Q: A lone tyrosine stands among the leucines, valines and charged residues of a helical site on this ArsR family transcriptional regulator from Thermoprotei.

The target sequence is: MSVLLTSRGRYKILKVIYDYGEVNISRIARETGLNYSYVRKYLNELKSAGIVNERIFGRAKMYSINYTSSKALLVRDLLKVLDEVES

The starting minibinder, 92 residues long, is: SQEERDRETLEILEILKEGAQDMSPAELREVKRRFGEVLRAHGVSARVRRVEVRMFDQLIRENEAIDRAVRAAGGGPAEARAARAAVHAAAQ

This is the structural model for those sequences.
């Protein structure tokens, strides 16, 4: 996997979750262009940190920003700045 | 603890810096200003707020140097954006 494809990978994953509201890992990998294994690893880290929630529907896993967490509210507000400046 | 909160906030800033790293110096100055406002509104410590300032000031200097090199080679804004992206990707 080229260095350019993994550049900003953590940001890209957070951005997709933020934009979709709730999203499964296959969609995250497709939207970011990142390796599925890398996406899974980082989602587990975000879940452990309390930044995202995981909801399980049978075999499907859905991810969303954990808005009950002060860390996640900070992430949301910072992401909003990036979104607004870039546009 | 404050130490734990600071560490967590710095990790968040590093991740979100990835989202800004290829922006022009002008865009980065706006991000720096607005991130500072958000951190203050969230009660983030003065220590972390100073780190945010240094983090973005360094990124601004880096991107200014890249833009100067591109301009000297006859490139415009699109070439500058691509060069910033290439430099930061290689540094990862």
């Amino acid at each position: 996997m080229s260095v350019l494809l993994t550049s900003r990978g953590r940001y890209k994953i957070l951005k997709v979750i933020y934009d979709y509201g709730e999203v499964n890992i296959s969609r995250i990998a497709r939207e970011t262009g990142l390796n599925y294994s890398y996406v899974r690893k980082y989602l587990n880290e975000l879940k452990s940190a309390g930044i995202v929630n995981e909801r399980i529907f049978g075999r499907a896993k859905m991810y969303s920003i954990n808005y009950t967490s002060s860390k996640a509210l900070l992430v949301r507000d910072l992401l909003k700045v990036l979104d607004e400046v870039e546009s | 603890s404050q130490e734990e909160r600071d560490r967590e906030t710095l990790e968040i800033l590093e991740i979100l810096k990835e989202g800004a790293q290829d922006m022009s110096p002008a865009e980065l100055r706006e991000v720096k200003r607005r991130f500072g406002e958000v951190l203050r509104a969230h009660g983030v410590s003065a220590r972390v707020r100073r780190v945010e300032v240094r983090m973005f000031d360094q990124l601004i200097r880096e991107n200014e140097a890249i833009d100067r090199a591109v301009r000297a080679a006859g490139g415009g804004p699109a070439e500058a954006r691509a060069a910033r992206a290439a430099v930061h990707a290689a540094a990862q």

How should I read the outcomes?

A: All structures and outcomes here are computed predictions, not laboratory measurements. Each step changes the binder and is compared with the reference, the best design so far.

Q: What happens with I15E, F35L and A89H?

A: Predicted affinity decreases sharply. Binder Ile15 lies against target Arg10, whereas Glu15 meets target Ser7. The smaller Leu35 no longer reaches target Leu82, and His89 trades target Leu4 for Arg8. Lost hydrophobic packing is a plausible cause, though no single change can be blamed.

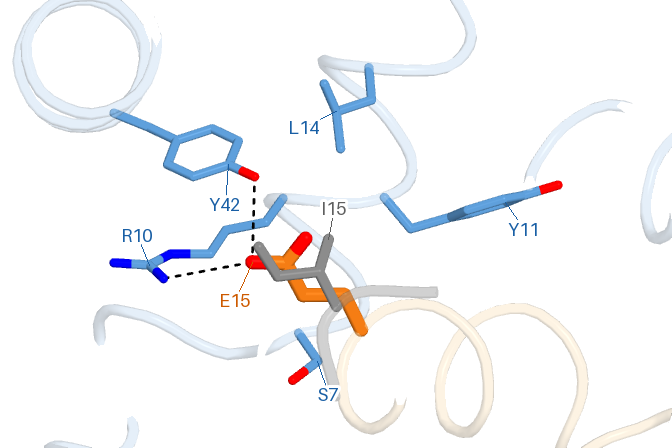
I15E near target Ser7 and Arg10, with the old side chain gray, the new one orange and target residues blue. Only one of the repeated predictions is pictured each time, with dashes for its possible hydrogen bonds; the text follows the consensus of the predictions, so the two can differ.

Q: And L16Q, G19L and F35Y?

A: The modelled interaction gets much weaker. Binder Leu16 covers target Leu78, Leu79 and Leu82, but Gln16 keeps only Leu78, and its amide probably suits that oily patch poorly. Leu19 adds bulk against target Tyr11 and Leu82, while Tyr35 keeps the phenylalanine's partners.

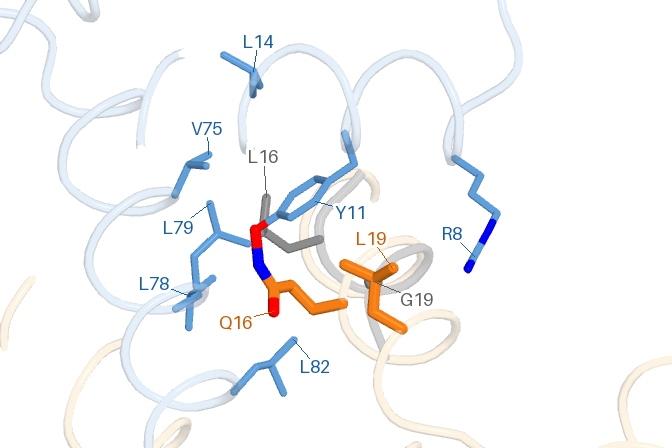
L16Q and G19L with target Tyr11, Leu78, Leu79 and Leu82.

Q: How do L13A, L16M and V31E fare?

A: They are predicted to destabilize the complex. Ala13 gives up only a faint contact, and Met16 extends to target Leu14. Glu31, however, puts a charge against target Val81, Leu82 and Val85, which may be costly on such a nonpolar surface.

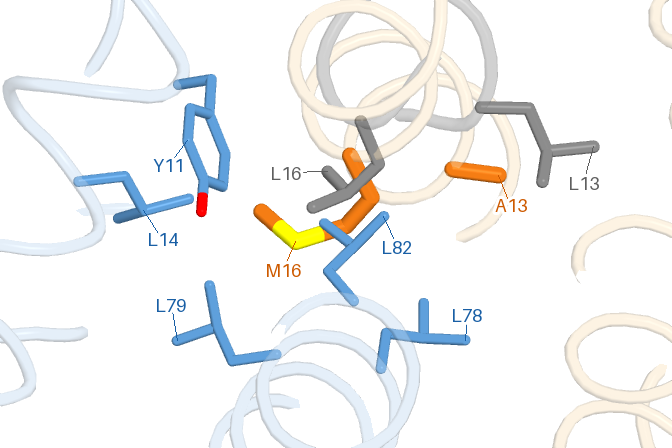
L16M and L13A with target Leu14, Leu78, Leu79 and Leu82.

Q: What about A20Y, E30R and F35Y?

A: Predicted affinity is about level, so the reference stays. Tyr20 settles against target Leu82, Arg30 retains target Val85, and Tyr35 again keeps its partners. Binder Arg81 loses its salt bridge to target Glu86, so gains and losses may cancel.

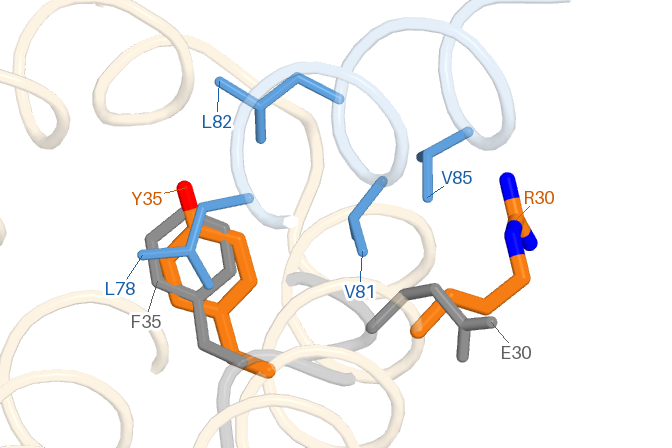
F35Y and E30R with target Leu78, Val81, Leu82 and Val85.

Q: What comes of Q21N, V31A and A41R?

A: Predicted affinity increases, and all three changes enter the reference. Where Ala41 has no lasting contact, Arg41 forms a salt bridge with target Asp77. Asn21 lets go of target Arg8, and Ala31 only grazes the surface, while binder Met23 gains target Leu82. The charge pair may help, as may the extra room, but this step cannot separate them.

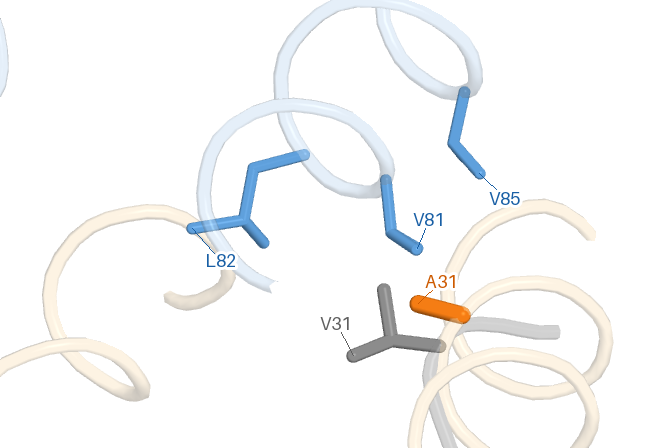
V31A with target Val81, Leu82 and Val85.

Q: What do G19I, E30L and A31F do?

A: The design is far inferior by the score. Ile19 presses on target Tyr11, Leu14 and Leu82, Phe31 covers target Val81, Leu82 and Val85, and Leu30 stays on that valine. Meanwhile, binder Ile15 and Glu18 lose packing with target Ser7, Arg8 and Arg10. Enlarging two small residues may push their neighbours off the target.

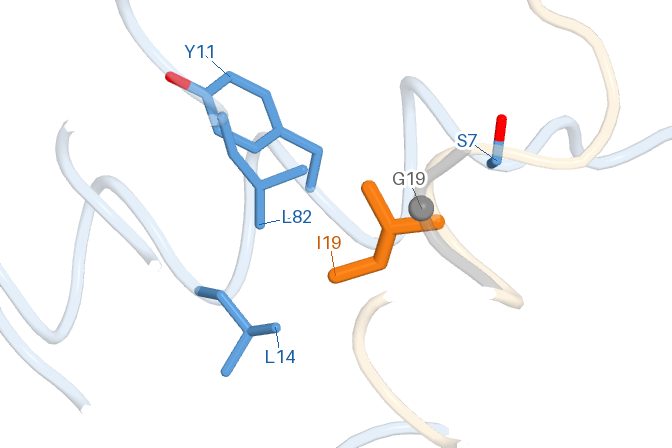
G19I with target Tyr11, Leu14 and Leu82, the old binder overlaid on the new pose.

Q: And E8D, A20R and V38T?

A: The modelled interaction gets weaker. Asp8 preserves the salt bridge to target Lys71, and Arg20, like alanine, only brushes target Leu82. Thr38 holds target Leu78 but loses Asp77, suggesting that a hydroxyl is a poor substitute for valine's methyl here.

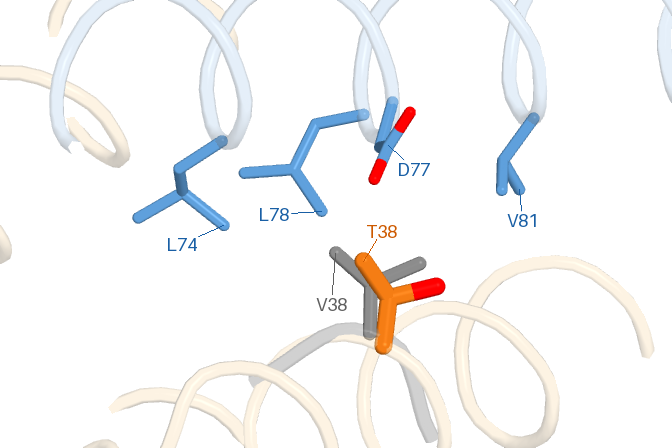
V38T with target Leu74, Asp77, Leu78 and Val81.

Q: How about E18F, E27M and Q92N?

A: The design is roughly tied by the score and is not kept. Phe18 touches target Ser7, Arg8 and Tyr11 just as glutamate does, so the charge seems dispensable. Met27 adds target Glu86 to its contact with Val85, and Asn92 remains peripheral.

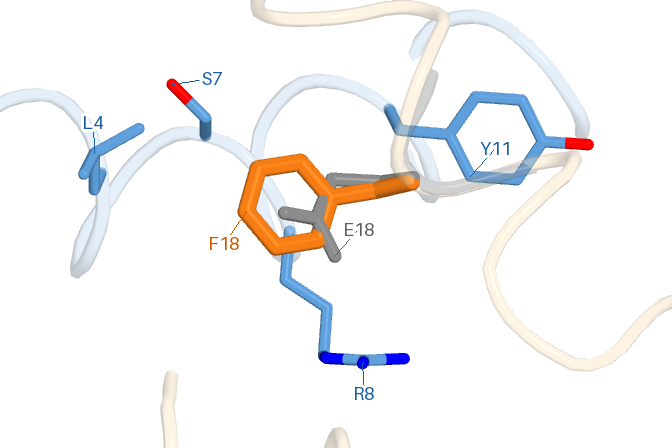
E18F with target Ser7, Arg8 and Tyr11.

Q: What follows from E14P, L16P and M23Y?

A: Predicted affinity decreases steeply, and the binder sits differently. Pro16 abandons target Val75, Leu78 and Leu79, Tyr23 loses the methionine's hold around target Leu82, and Pro14 makes no stable contact. Proline lacks the backbone hydrogen that a helix needs, so two of them probably distort the binder's first helix.

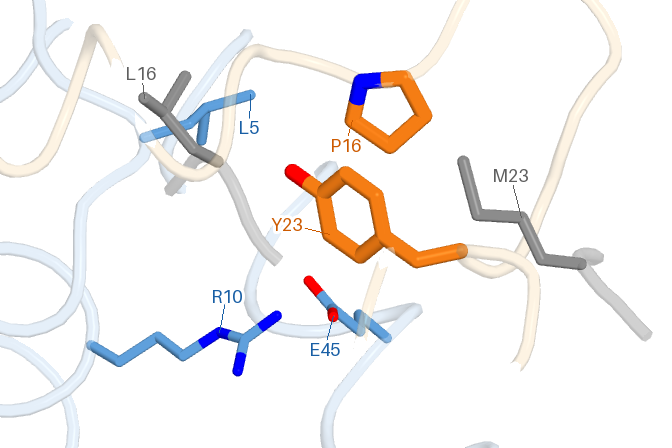
L16P and M23Y with target Leu5, Arg10 and Glu45, the old binder overlaid on the new pose.

Q: What about L16M, E30S and A46R?

A: The modelled interaction gets stronger, making this the reference. Met16 keeps target Leu78 and Leu79 and exchanges Val75 for Leu82. Ser30 still meets target Val85, and Arg46 has no steady partner on the target. Flexible methionine may fit the leucine patch well, but it is not isolated here, and it also appears in the unfavorable step with V31E.

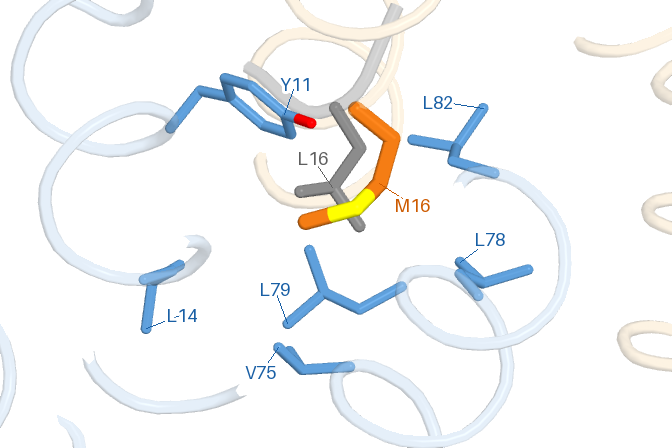
L16M with target Val75, Leu78, Leu79 and Leu82.

Q: And E18I, M23W and A89I?

A: This version is inferior by the score. Ile18 loses target Ser7, and Ile89 stays marginal. Trp23 reaches target Glu86, whose salt bridge to binder Arg81 disappears, and binder Glu27 leaves target Val85. The large ring may crowd that end of the site.

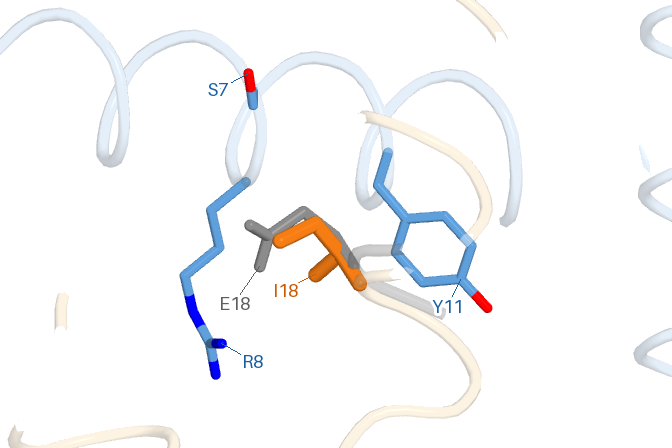
E18I with target Ser7, Arg8 and Tyr11.

Q: How do G19T, E27M and A31M turn out?

A: They are predicted to destabilize the complex greatly. Thr19 rests on target Tyr11 as binder Glu18 loses it, and Met31 takes up target Leu82 as binder Met23 loses it. Met27 keeps target Val85. Again, growth at binder positions 19 and 31 seems to displace existing contacts.

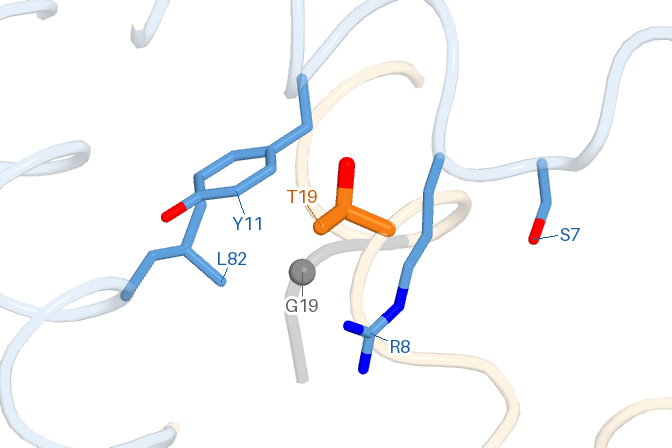
G19T with target Arg8, Tyr11 and Leu82.

Q: What happens with M16F, A20G and R81W?

A: Predicted affinity decreases markedly, even though Phe16 adds target Tyr11, Leu14 and Val75 to methionine's partners. Trp81 forfeits the salt bridge to target Glu86, and binder Glu8 loses its own to target Lys71. Gly20 drops a faint contact and may loosen its helix. Touching more of the target need not mean fitting it better.

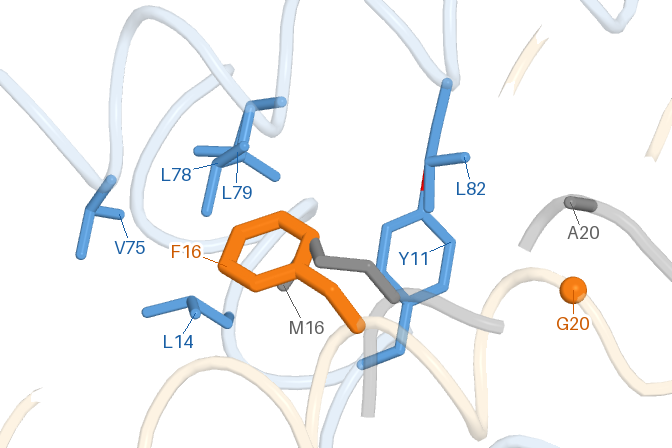
M16F and A20G with target Tyr11, Leu14, Leu78 and Leu82.

Q: And M16R, E18R and A89L?

A: The modelled interaction gets far weaker. Arg16 leaves the target's leucine patch, probably because nothing there can balance its charge. Arg18 keeps the glutamate's packing and hydrogen-bonds to target Ser7, while Leu89 makes no lasting contact.

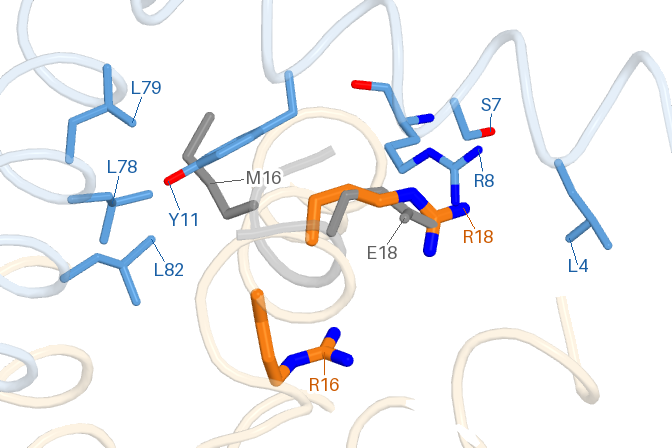
E18R and M16R with target Ser7, Tyr11, Leu78 and Leu82.

Q: What do I15L, S30M and L39G give?

A: Predicted affinity decreases. Leu15 keeps target Arg10 but swaps Tyr11 for Ser7, and Met30 stays on target Val85. Gly39 loses a light touch on target Leu74 and may also weaken the binder's second helix, something the contacts cannot establish.

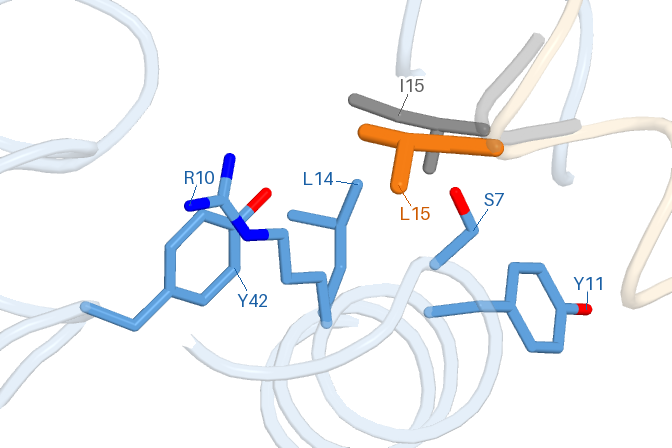
I15L with target Ser7, Arg10 and Tyr11.

Q: How about I12W, I15W and A31I?

A: By the score, the result is far inferior, and the pose shifts. Trp12 leaves target Lys71 and Val75 for Tyr11 and the leucine patch, while binder Met16 loses target Leu78 and Leu79. Trp15 gives up target Arg10, and Ile31 meets target Val85. The bulky rings seem unable to fit the previous arrangement.

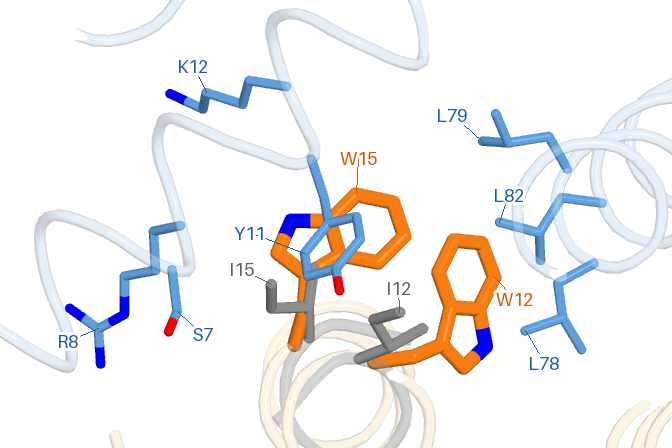
I15W and I12W with target Tyr11, Leu78, Leu79 and Leu82, the old binder overlaid on the new pose.

Q: And E8D, M16L and V38E?

A: These are predicted to destabilize the complex severely. Asp8 keeps the salt bridge to target Lys71, and Leu16 touches the same leucines as methionine. Glu38 replaces valine's packing on target Asp77 with a nearby negative charge, making repulsion the likeliest explanation.

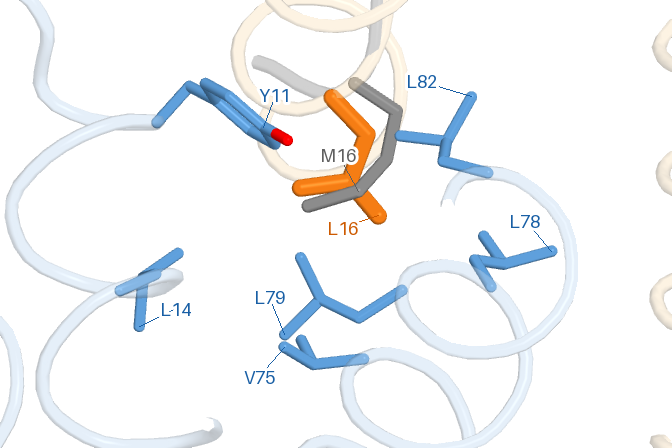
M16L with target Leu78, Leu79 and Leu82.

Q: Which design is best overall?

A: The one carrying L16M, Q21N, E30S, V31A, A41R and A46R. It is far superior to the start by the score, and its interface is predicted with confidence.

Its sequence is: SQEERDRETLEILEIMKEGANDMSPAELRSAKRRFGEVLRRHGVSRRVRRVEVRMFDQLIRENEAIDRAVRAAGGGPAEARAARAAVHAAAQ

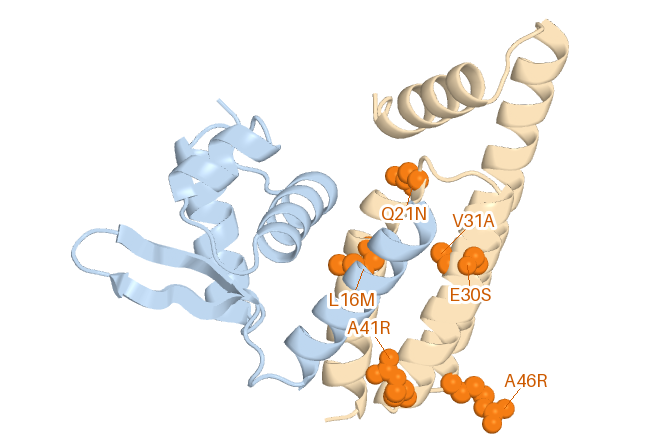
The final complex, with the target pale blue, the binder pale orange and side chains that differ from the start as orange spheres.

Q: So what does this target want from a binder?

A: The predictions favor a hydrophobic centre, with binder Met16, Met23, Phe35 and Val38 covering the patch formed by target Leu78, Leu79, Val81, Leu82 and Val85. Beside it, binder Ile12 meets target Val75, and binder Ile15 and Glu18 meet target Tyr11. Around the rim they favor complementary charges: binder Glu8, Arg34, Arg41 and Arg81 pair with target Lys71, Glu84, Asp77 and Glu86, respectively.

Because the changes come in groups, rules for single positions are inferences. Still, the predictions favor keeping binder Gly19 and Ala31 small. They disfavor polar or charged residues at binder positions 16 and 38, especially an acid beside target Asp77, as well as tryptophans crowding the interface and prolines or new glycines in the contacting helices.